Side-chain replacements in a nanobody against a bacterial PAS domain-containing protein

The target is a bacterial PAS domain-containing protein, with this sequence: MSGETYVNNKETLLATILDNWHKPIVFVDANHIIQYMNVPAQRHYAKWGTVVGKSIFDCHNDNSRKIIQDAYRQLKDGAEEVLFTTNEKHRVYMRGVRDSKGTLLGYIERYEPPVGK

The starting binder is a nanobody, numbered sequentially along its chain: DVQLVESGGGLVQAGGSLGLSCAASGTISRGNNMGWYRQAPGKQREMVATSTGTGGTYYADSAKGRFTISRDNAKNTVYLQMNSLKPEDTAVYYCNYVEFTVVLDTGDYWGQGTQVTVSS

In silico complex, binder last:
């Protein structure tokens, strides 16, 4: 029963795959609304409470909003992704999500280790 | 967990120059963004300039061409060089330190402010 529902429901399967990914994944739509967080992302952001459904502009100060708007403009101009911030543990990218026609649907936050590590 | 110490404020004649500095101490992330806001009497606090941990700089329109932000990552210090000062630049200048992700500001810290007064 549950195994067939699991396999035969592509939406559920894809969400489960993302939830089992080892890194946080967050999707923000073209209206800058946080739409999805996989399980690692939910754990990463747990201490700030529920953020899904909020505008990222309500979650940042004016300096941060300027940086976000500039990164998003670069995506609209054709960049695949933008290095957003870095620290001793991660490089954090804003990566565009596009349909088959190239329309920018929104973006994800993705993580890489520091350069040379 | 981050403390900010501003210095360099004071009184200056219109057309003059002034340099501000802000040193951060405590639990410092290398990817922080540091910058300057200002608040004039009766006005809302406004962004002036910011320096990102990735080497980016951003300026308010009122600051472009006159103000220069720079930073020394080894000292966790940001500087604001203000040239061609005008009476409308009179304000309390606040240092801001931010750690952030695409989702939210994970840390947002402010200094006590330093007064800049530009006489006509």
């Amino acid at each position: 029963m549950s195994g067939e529902t699991y396999v035969n429901n592509k939406e559920t399967l894809l969400a489960t795959i993302l939830d089992n990914w080892h890194k946080p994944i967050v999707f923000v739509d073209a209206n800058h609304i946080i739409q999805y967080m996989n399980v690692p992302a939910q754990r990463h952001y747990a201490k700030w409470g529920t953020v899904v459904g909020k505008s990222i502009f309500d979650c940042h100060n004016d300096n941060s909003r300027k940086i976000i708007q500039d990164a998003y403009r670069q995506l609209k101009d054709g960049a695949e992704e933008v290095l957003f911030t870095t620290n001793e543990k991660h490089r954090v990218y804003m990566r565009g999500v596009r349909d088959s026609k190239g329309t920018l649907l929104g973006y994800i936050e993705r993580y890489e280790p520091p350069v040379g590590k | 967990d981050v403390q900010l110490v501003e210095s360099g404020g004071g009184l200056v004649q219109a057309g003059g120059s002034l340099g501000l500095s802000c040193a951060a101490s405590g639990t410092i992330s290398r990817g922080n963004n540091m910058g300057w806001y200002r608040q004039a009497p009766g006005k809302q606090r406004e962004m002036v300039a910011t320096s990102t941990g990735t080497g980016g700089t951003y300026y308010a329109d009122s600051a472009k061409g006159r103000f220069t932000i720079s930073r020394d990552n080894a000292k966790n210090t940001v500087y604001l060089q203000m040239n061609s000062l005008k009476p409308e630049d009179t304000a309390v200048y606040y240092c801001n330190y931010v750690e952030f992700t695409v989702v939210l500001d994970t840390g947002d810290y402010w200094g006590q402010g330093t007064q800049v007064t530009v006489s006509s």

All structures here are computer models of target and binder, and all binding outcomes are predictions rather than measurements.

Val98→Thr, Val102→Leu and Leu104→Val, together in the binder's CDR3 loop: predicted binding improves over the starting design. Thr98 adds a hydroxyl that hydrogen-bonds to target Asn61, which valine only grazed. Leu102 stays against target Phe84, Tyr107 and Glu109, trading Met94 for Val28, while Val104 keeps the old leucine's contacts. No single replacement can take the credit. All three carry forward, and this candidate becomes the parent, the best design so far.

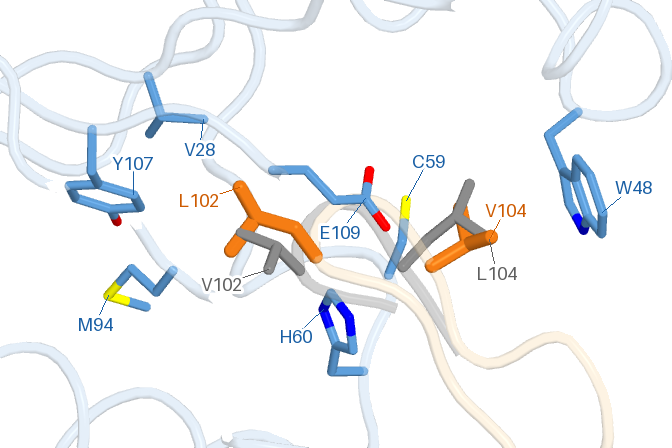
Val102→Leu and Leu104→Val near target Val28, Trp48, His60 and Tyr107, with old side chains gray, new ones orange and target residues blue. Dashes in these pictures mark polar contacts in a single prediction; the text counts only contacts that most of the models share.

The modeled complex suggests that Tyr58→Asp, in CDR2, loosens binding relative to the parent. Tyrosine lies against target Lys66, Ile67 and Asp70 and hydrogen-bonds to Asp70. Aspartate offers a salt bridge to Lys66 instead, which apparently cannot repay the loss of the ring's contacts. Tyr58 stays.

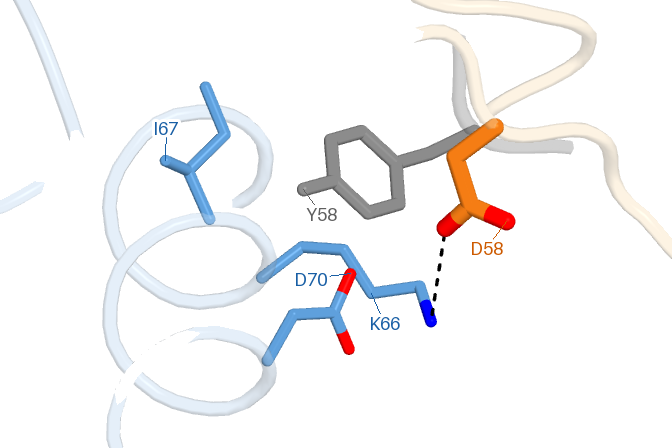
Tyr58→Asp beside target Lys66, Ile67 and Asp70.

Scoring Ile28→Leu in CDR1, Gly53→Arg in CDR2 and Thr106→Arg in CDR3 together suggests poorer binding. Leu28 loses a faint contact with target Glu88, Arg53 settles against target Thr86, and Arg106 rests on target Trp48 as threonine did. Neither arginine finds a salt bridge, and binder Thr50 loses its hydrogen bond to target Asn63. The cost cannot be assigned to one replacement, and none is kept.

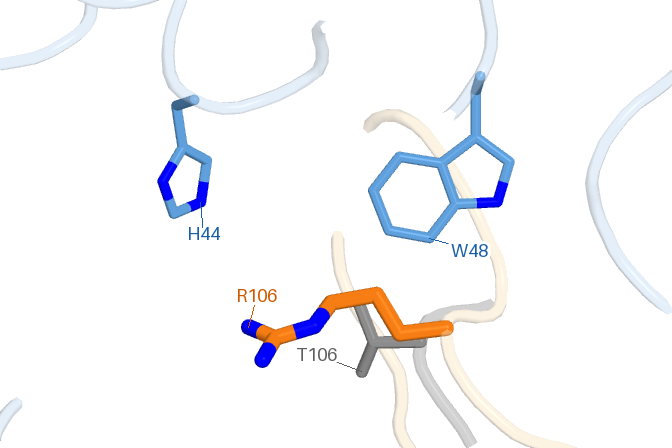
Thr106→Arg near target His44 and Trp48.

With Asp108→Asn in CDR3, predicted affinity improves over the parent. Aspartate hydrogen-bonds to target Asn61, whereas asparagine only brushes it, so the contacts do not explain the gain. Removing a negative charge near the interface may help. This candidate becomes the parent.

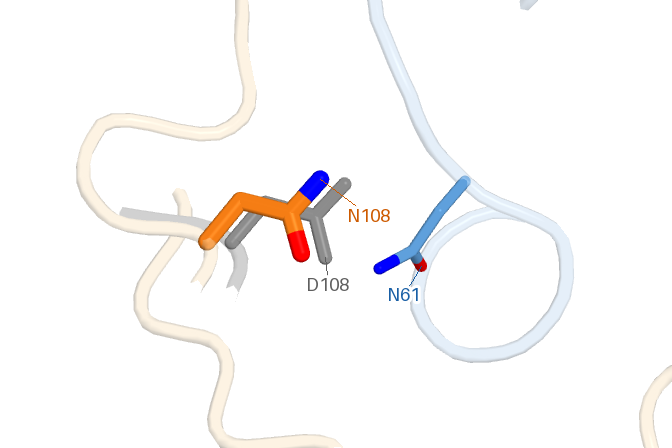
Asp108→Asn beside target Asn61.

Leu102→Tyr: modeled binding deteriorates versus the parent. The ring reaches further, adding target Val26 and Ile108 and a hydrogen bond to the backbone of target Tyr107. However, the leucine's backbone hydrogen bonds to target His60 and Glu109 disappear, as does the bond from binder Thr101 to target Tyr45. The larger side chain seems to fit only by disturbing the loop, so leucine stays.

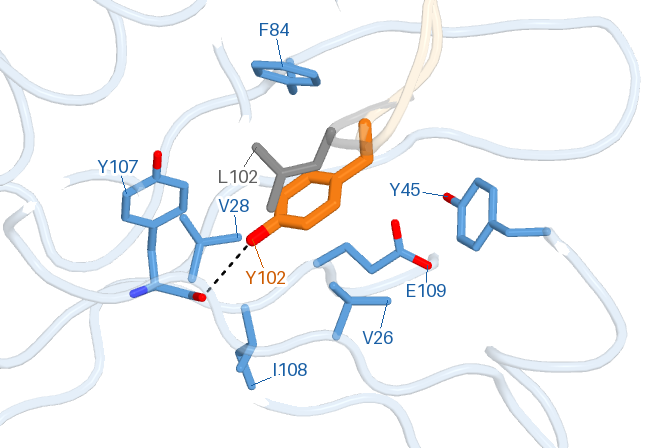
Leu102→Tyr among target Val26, Val28, Phe84, Tyr107 and Glu109.

The model suggests that Gly31→Leu, in CDR1, weakens binding. Leucine turns a glancing contact with target Thr86 into a fuller one, which leaves the decline unexplained. Glycine may allow a backbone shape that leucine disfavors, and the parent keeps it.

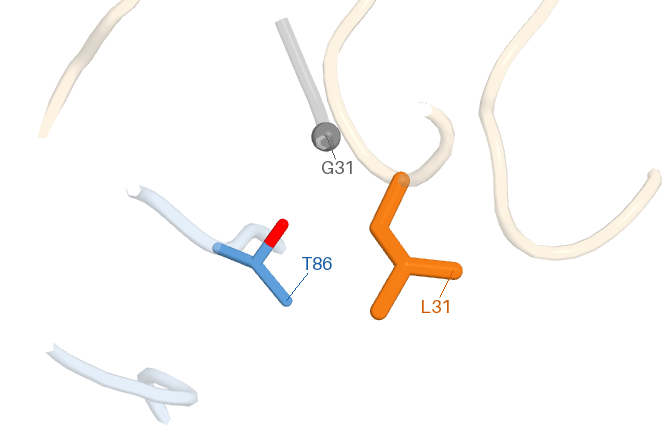
Gly31→Leu beside target Thr86.

Evaluating Val104→Pro suggests far poorer binding. Valine nestles against target Tyr45, Trp48 and Cys59, and its backbone hydrogen-bonds to target His60, as the original leucine's did. The proline candidate has no reliable modeled placement, so its contacts are unknown. Proline lacks an amide hydrogen and restricts the backbone, either of which could upset this arrangement. Val104 remains.

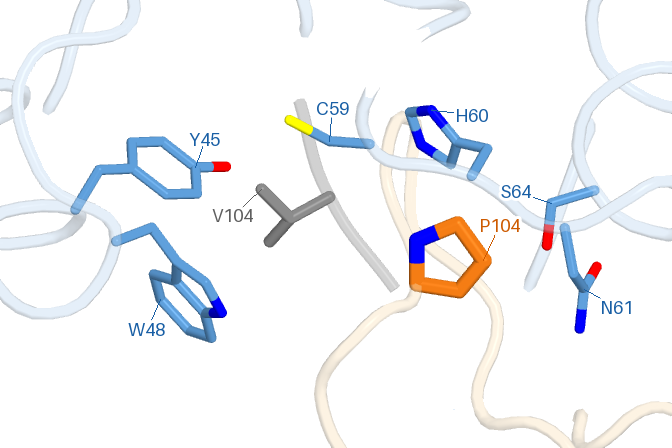
Val104→Pro laid onto the parent's pose, near target Tyr45, Trp48, Cys59 and His60.

For Thr101→Gly in CDR3, predicted affinity falls far below the parent's. Threonine both leans on target Tyr45 and hydrogen-bonds to it. Glycine keeps only the backbone bond to target His60, and neighboring binder Leu102 loses touch with target Val28. Lost side-chain contacts and a floppier loop probably both contribute. Threonine is retained.

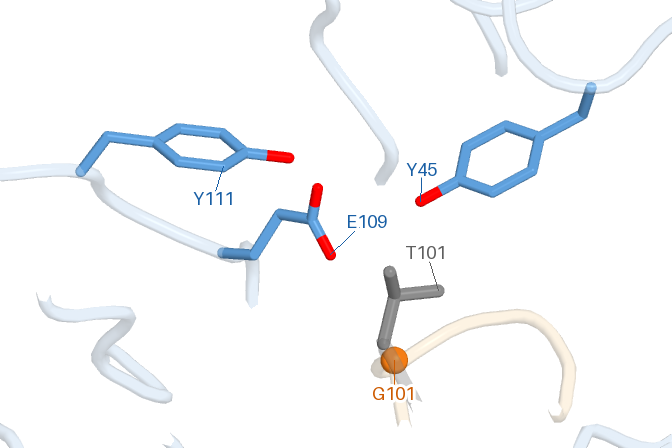
Thr101→Gly near target Tyr45, Glu109 and Tyr111.

Thr54→Leu, in CDR2: computed binding improves over the parent. Threonine touches target Leu83 and Thr85, while leucine covers that strand from Leu83 through Thr86. A larger nonpolar side chain likely buries more of this surface. The candidate becomes the new parent.

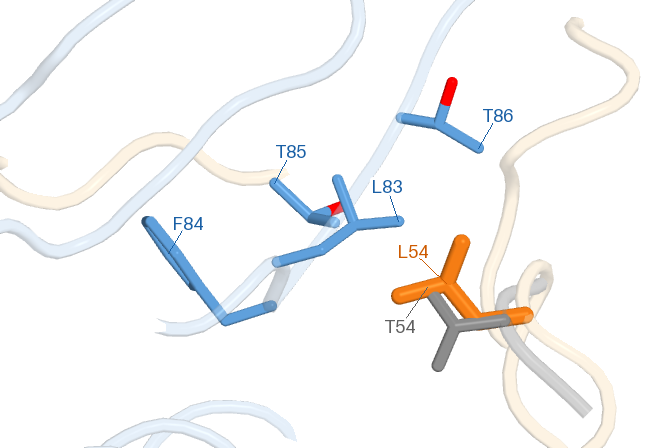
Thr54→Leu against target Leu83, Phe84, Thr85 and Thr86.

The modeled complex suggests that Leu102→Ala greatly loosens binding. Alanine still touches target Phe84 and Glu109 but cannot reach Val28 or Tyr107, and the backbone hydrogen bonds at this position vanish. It probably leaves the pocket underfilled. Since tyrosine also falls short, the site appears to prefer an intermediate size, and leucine stays.

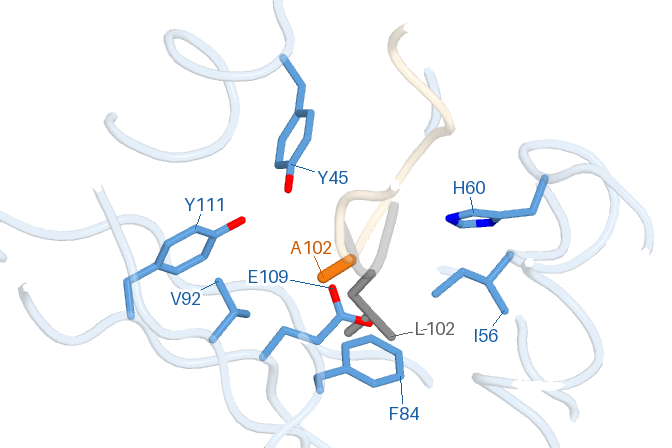
Leu102→Ala near target His60, Phe84 and Glu109.

Scoring Leu54→Asn suggests much poorer binding. Asparagine is close to leucine in size, yet it only skims target Leu83 and loses the rest of the strand. Read alongside the threonine result, this implies that nonpolar bulk matters here, rather than size alone. Leu54 is kept.

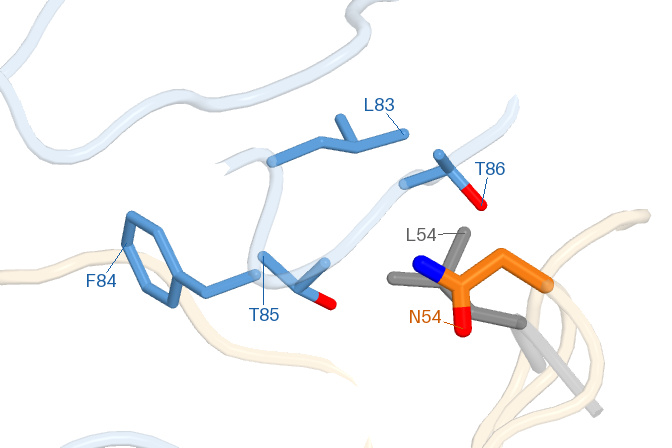
Leu54→Asn beside target Leu83, Phe84, Thr85 and Thr86.

With Asn32→Arg in CDR1 and Gly56→Lys and Tyr59→Phe in CDR2, expected affinity stays about level with the parent's. Binder positions 32 and 59 make no lasting target contact before or after. Lys56 gains a salt bridge to target Asp70 but also approaches the positive charge of target Arg73, and binder Leu54 loses contact with target Thr86. These effects may cancel. The parent is unchanged.

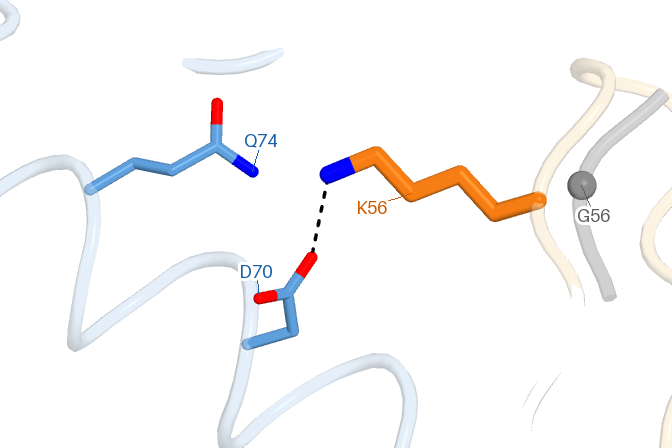
Gly56→Lys near target Asp70 and Gln74.

Leu102→Arg: predicted binding deteriorates sharply versus the parent. Arginine leaves target Val28, Phe84 and Tyr107 for His44, Tyr45 and Tyr111, touching Glu109 without forming a salt bridge. Binder Thr101 also loses its hold on target Tyr45 and His60. The long, charged side chain seems unsuited to the largely hydrophobic pocket and likely rearranges the loop. Leucine remains.

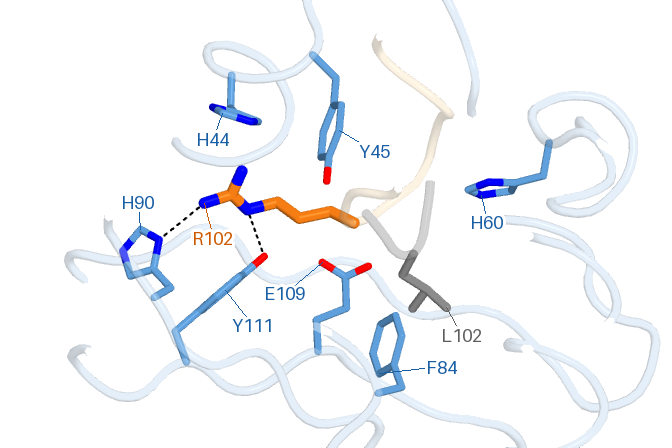
Leu102→Arg among target His44, Tyr45, Phe84, Glu109 and Tyr111.

The model suggests that Thr98→Trp weakens binding. Tryptophan contacts target Asn63 and hydrogen-bonds to Ser64, but gives up threonine's bond to Asn61. Binder Asn96 also loses its bond to target Asn63. A bulky ring may crowd this polar patch, and the parent keeps threonine.

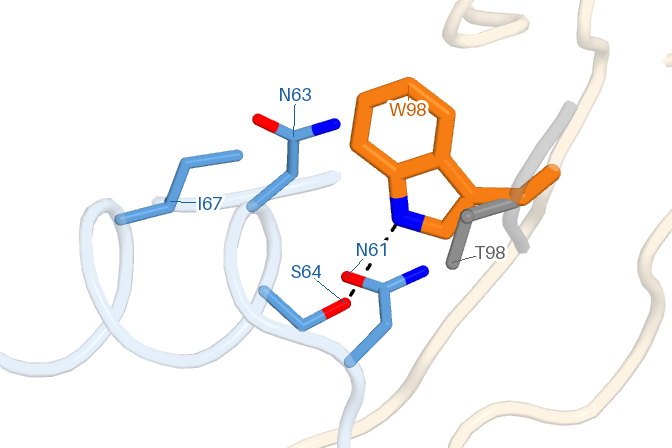
Thr98→Trp near target Asn61, Asn63 and Ser64.

Evaluating Val103→Leu, in CDR3, suggests essentially unchanged binding. Both side chains touch target Val26, Met37 and Tyr45, with leucine exchanging Val51 for Ile34. A backbone hydrogen bond to target His60 appears at binder position 103 as another disappears at 101. The site seems to accept either aliphatic residue, and valine stays.

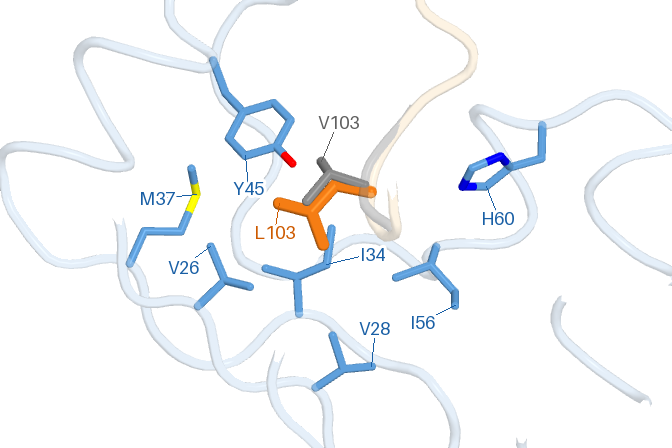
Val103→Leu among target Val26, Ile34, Met37, Tyr45 and His60.

For Ser29→Ala in CDR1, predicted affinity is lower than the parent's. Serine lightly touches target Asn87 and Glu88, while alanine sits against Asn87, and binder Asn96 loses its hydrogen bond to target Asn63. These small shifts give no clear cause, though serine may better suit the polar surroundings. The replacement is dropped.

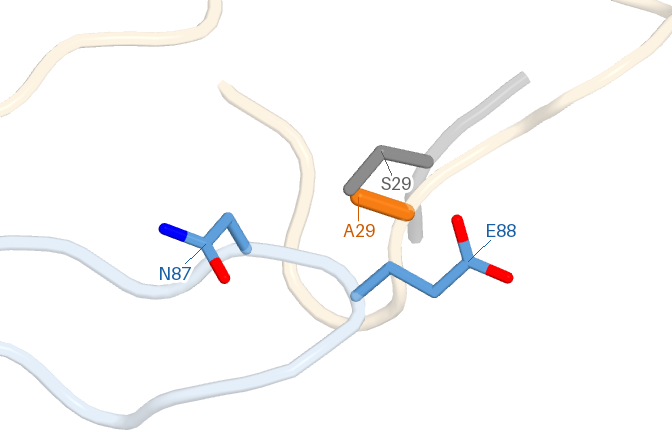
Ser29→Ala beside target Asn87 and Glu88.

The best design overall carries Thr54→Leu, Val98→Thr, Val102→Leu, Leu104→Val and Asp108→Asn. It is predicted to bind far better than the starting design, and its interface is modeled with confidence. Its sequence is: DVQLVESGGGLVQAGGSLGLSCAASGTISRGNNMGWYRQAPGKQREMVATSTGLGGTYYADSAKGRFTISRDNAKNTVYLQMNSLKPEDTAVYYCNYTEFTLVVDTGNYWGQGTQVTVSS

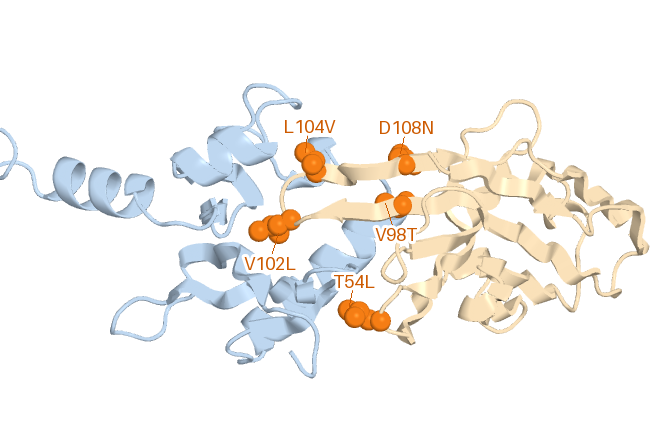
The whole final complex, with the target pale blue, the binder pale orange and the side chains that differ from the start as orange spheres.

Against this target, the predictions favor a CDR3 that combines hydrophobic packing with backbone hydrogen bonds to target Cys59, His60, Asn61 and Glu109. Binder position 102 is best served by a medium aliphatic side chain, with leucine ahead of alanine, tyrosine and arginine. Threonine at 101 engages target Tyr45, valine or leucine suits 103, and valine at 104 sits against target Trp48. Binder Phe100 and Asp105 also make extensive contacts, although neither is varied here.

Around that core, the models prefer small, polar threonine at binder position 98 and neutral asparagine at 108, both near target Asn61. In CDR2 they favor leucine at 54 over the target's Leu83–Thr86 strand and tyrosine at 58 against target Ile67 and Asp70, while in CDR1 they favor keeping Ser29 and Gly31. They argue most strongly against glycine at 101, alanine or arginine at 102, proline at 104 and asparagine at 54. An added contact or salt bridge is not enough by itself to improve predicted binding, especially when it displaces existing packing or hydrogen bonds.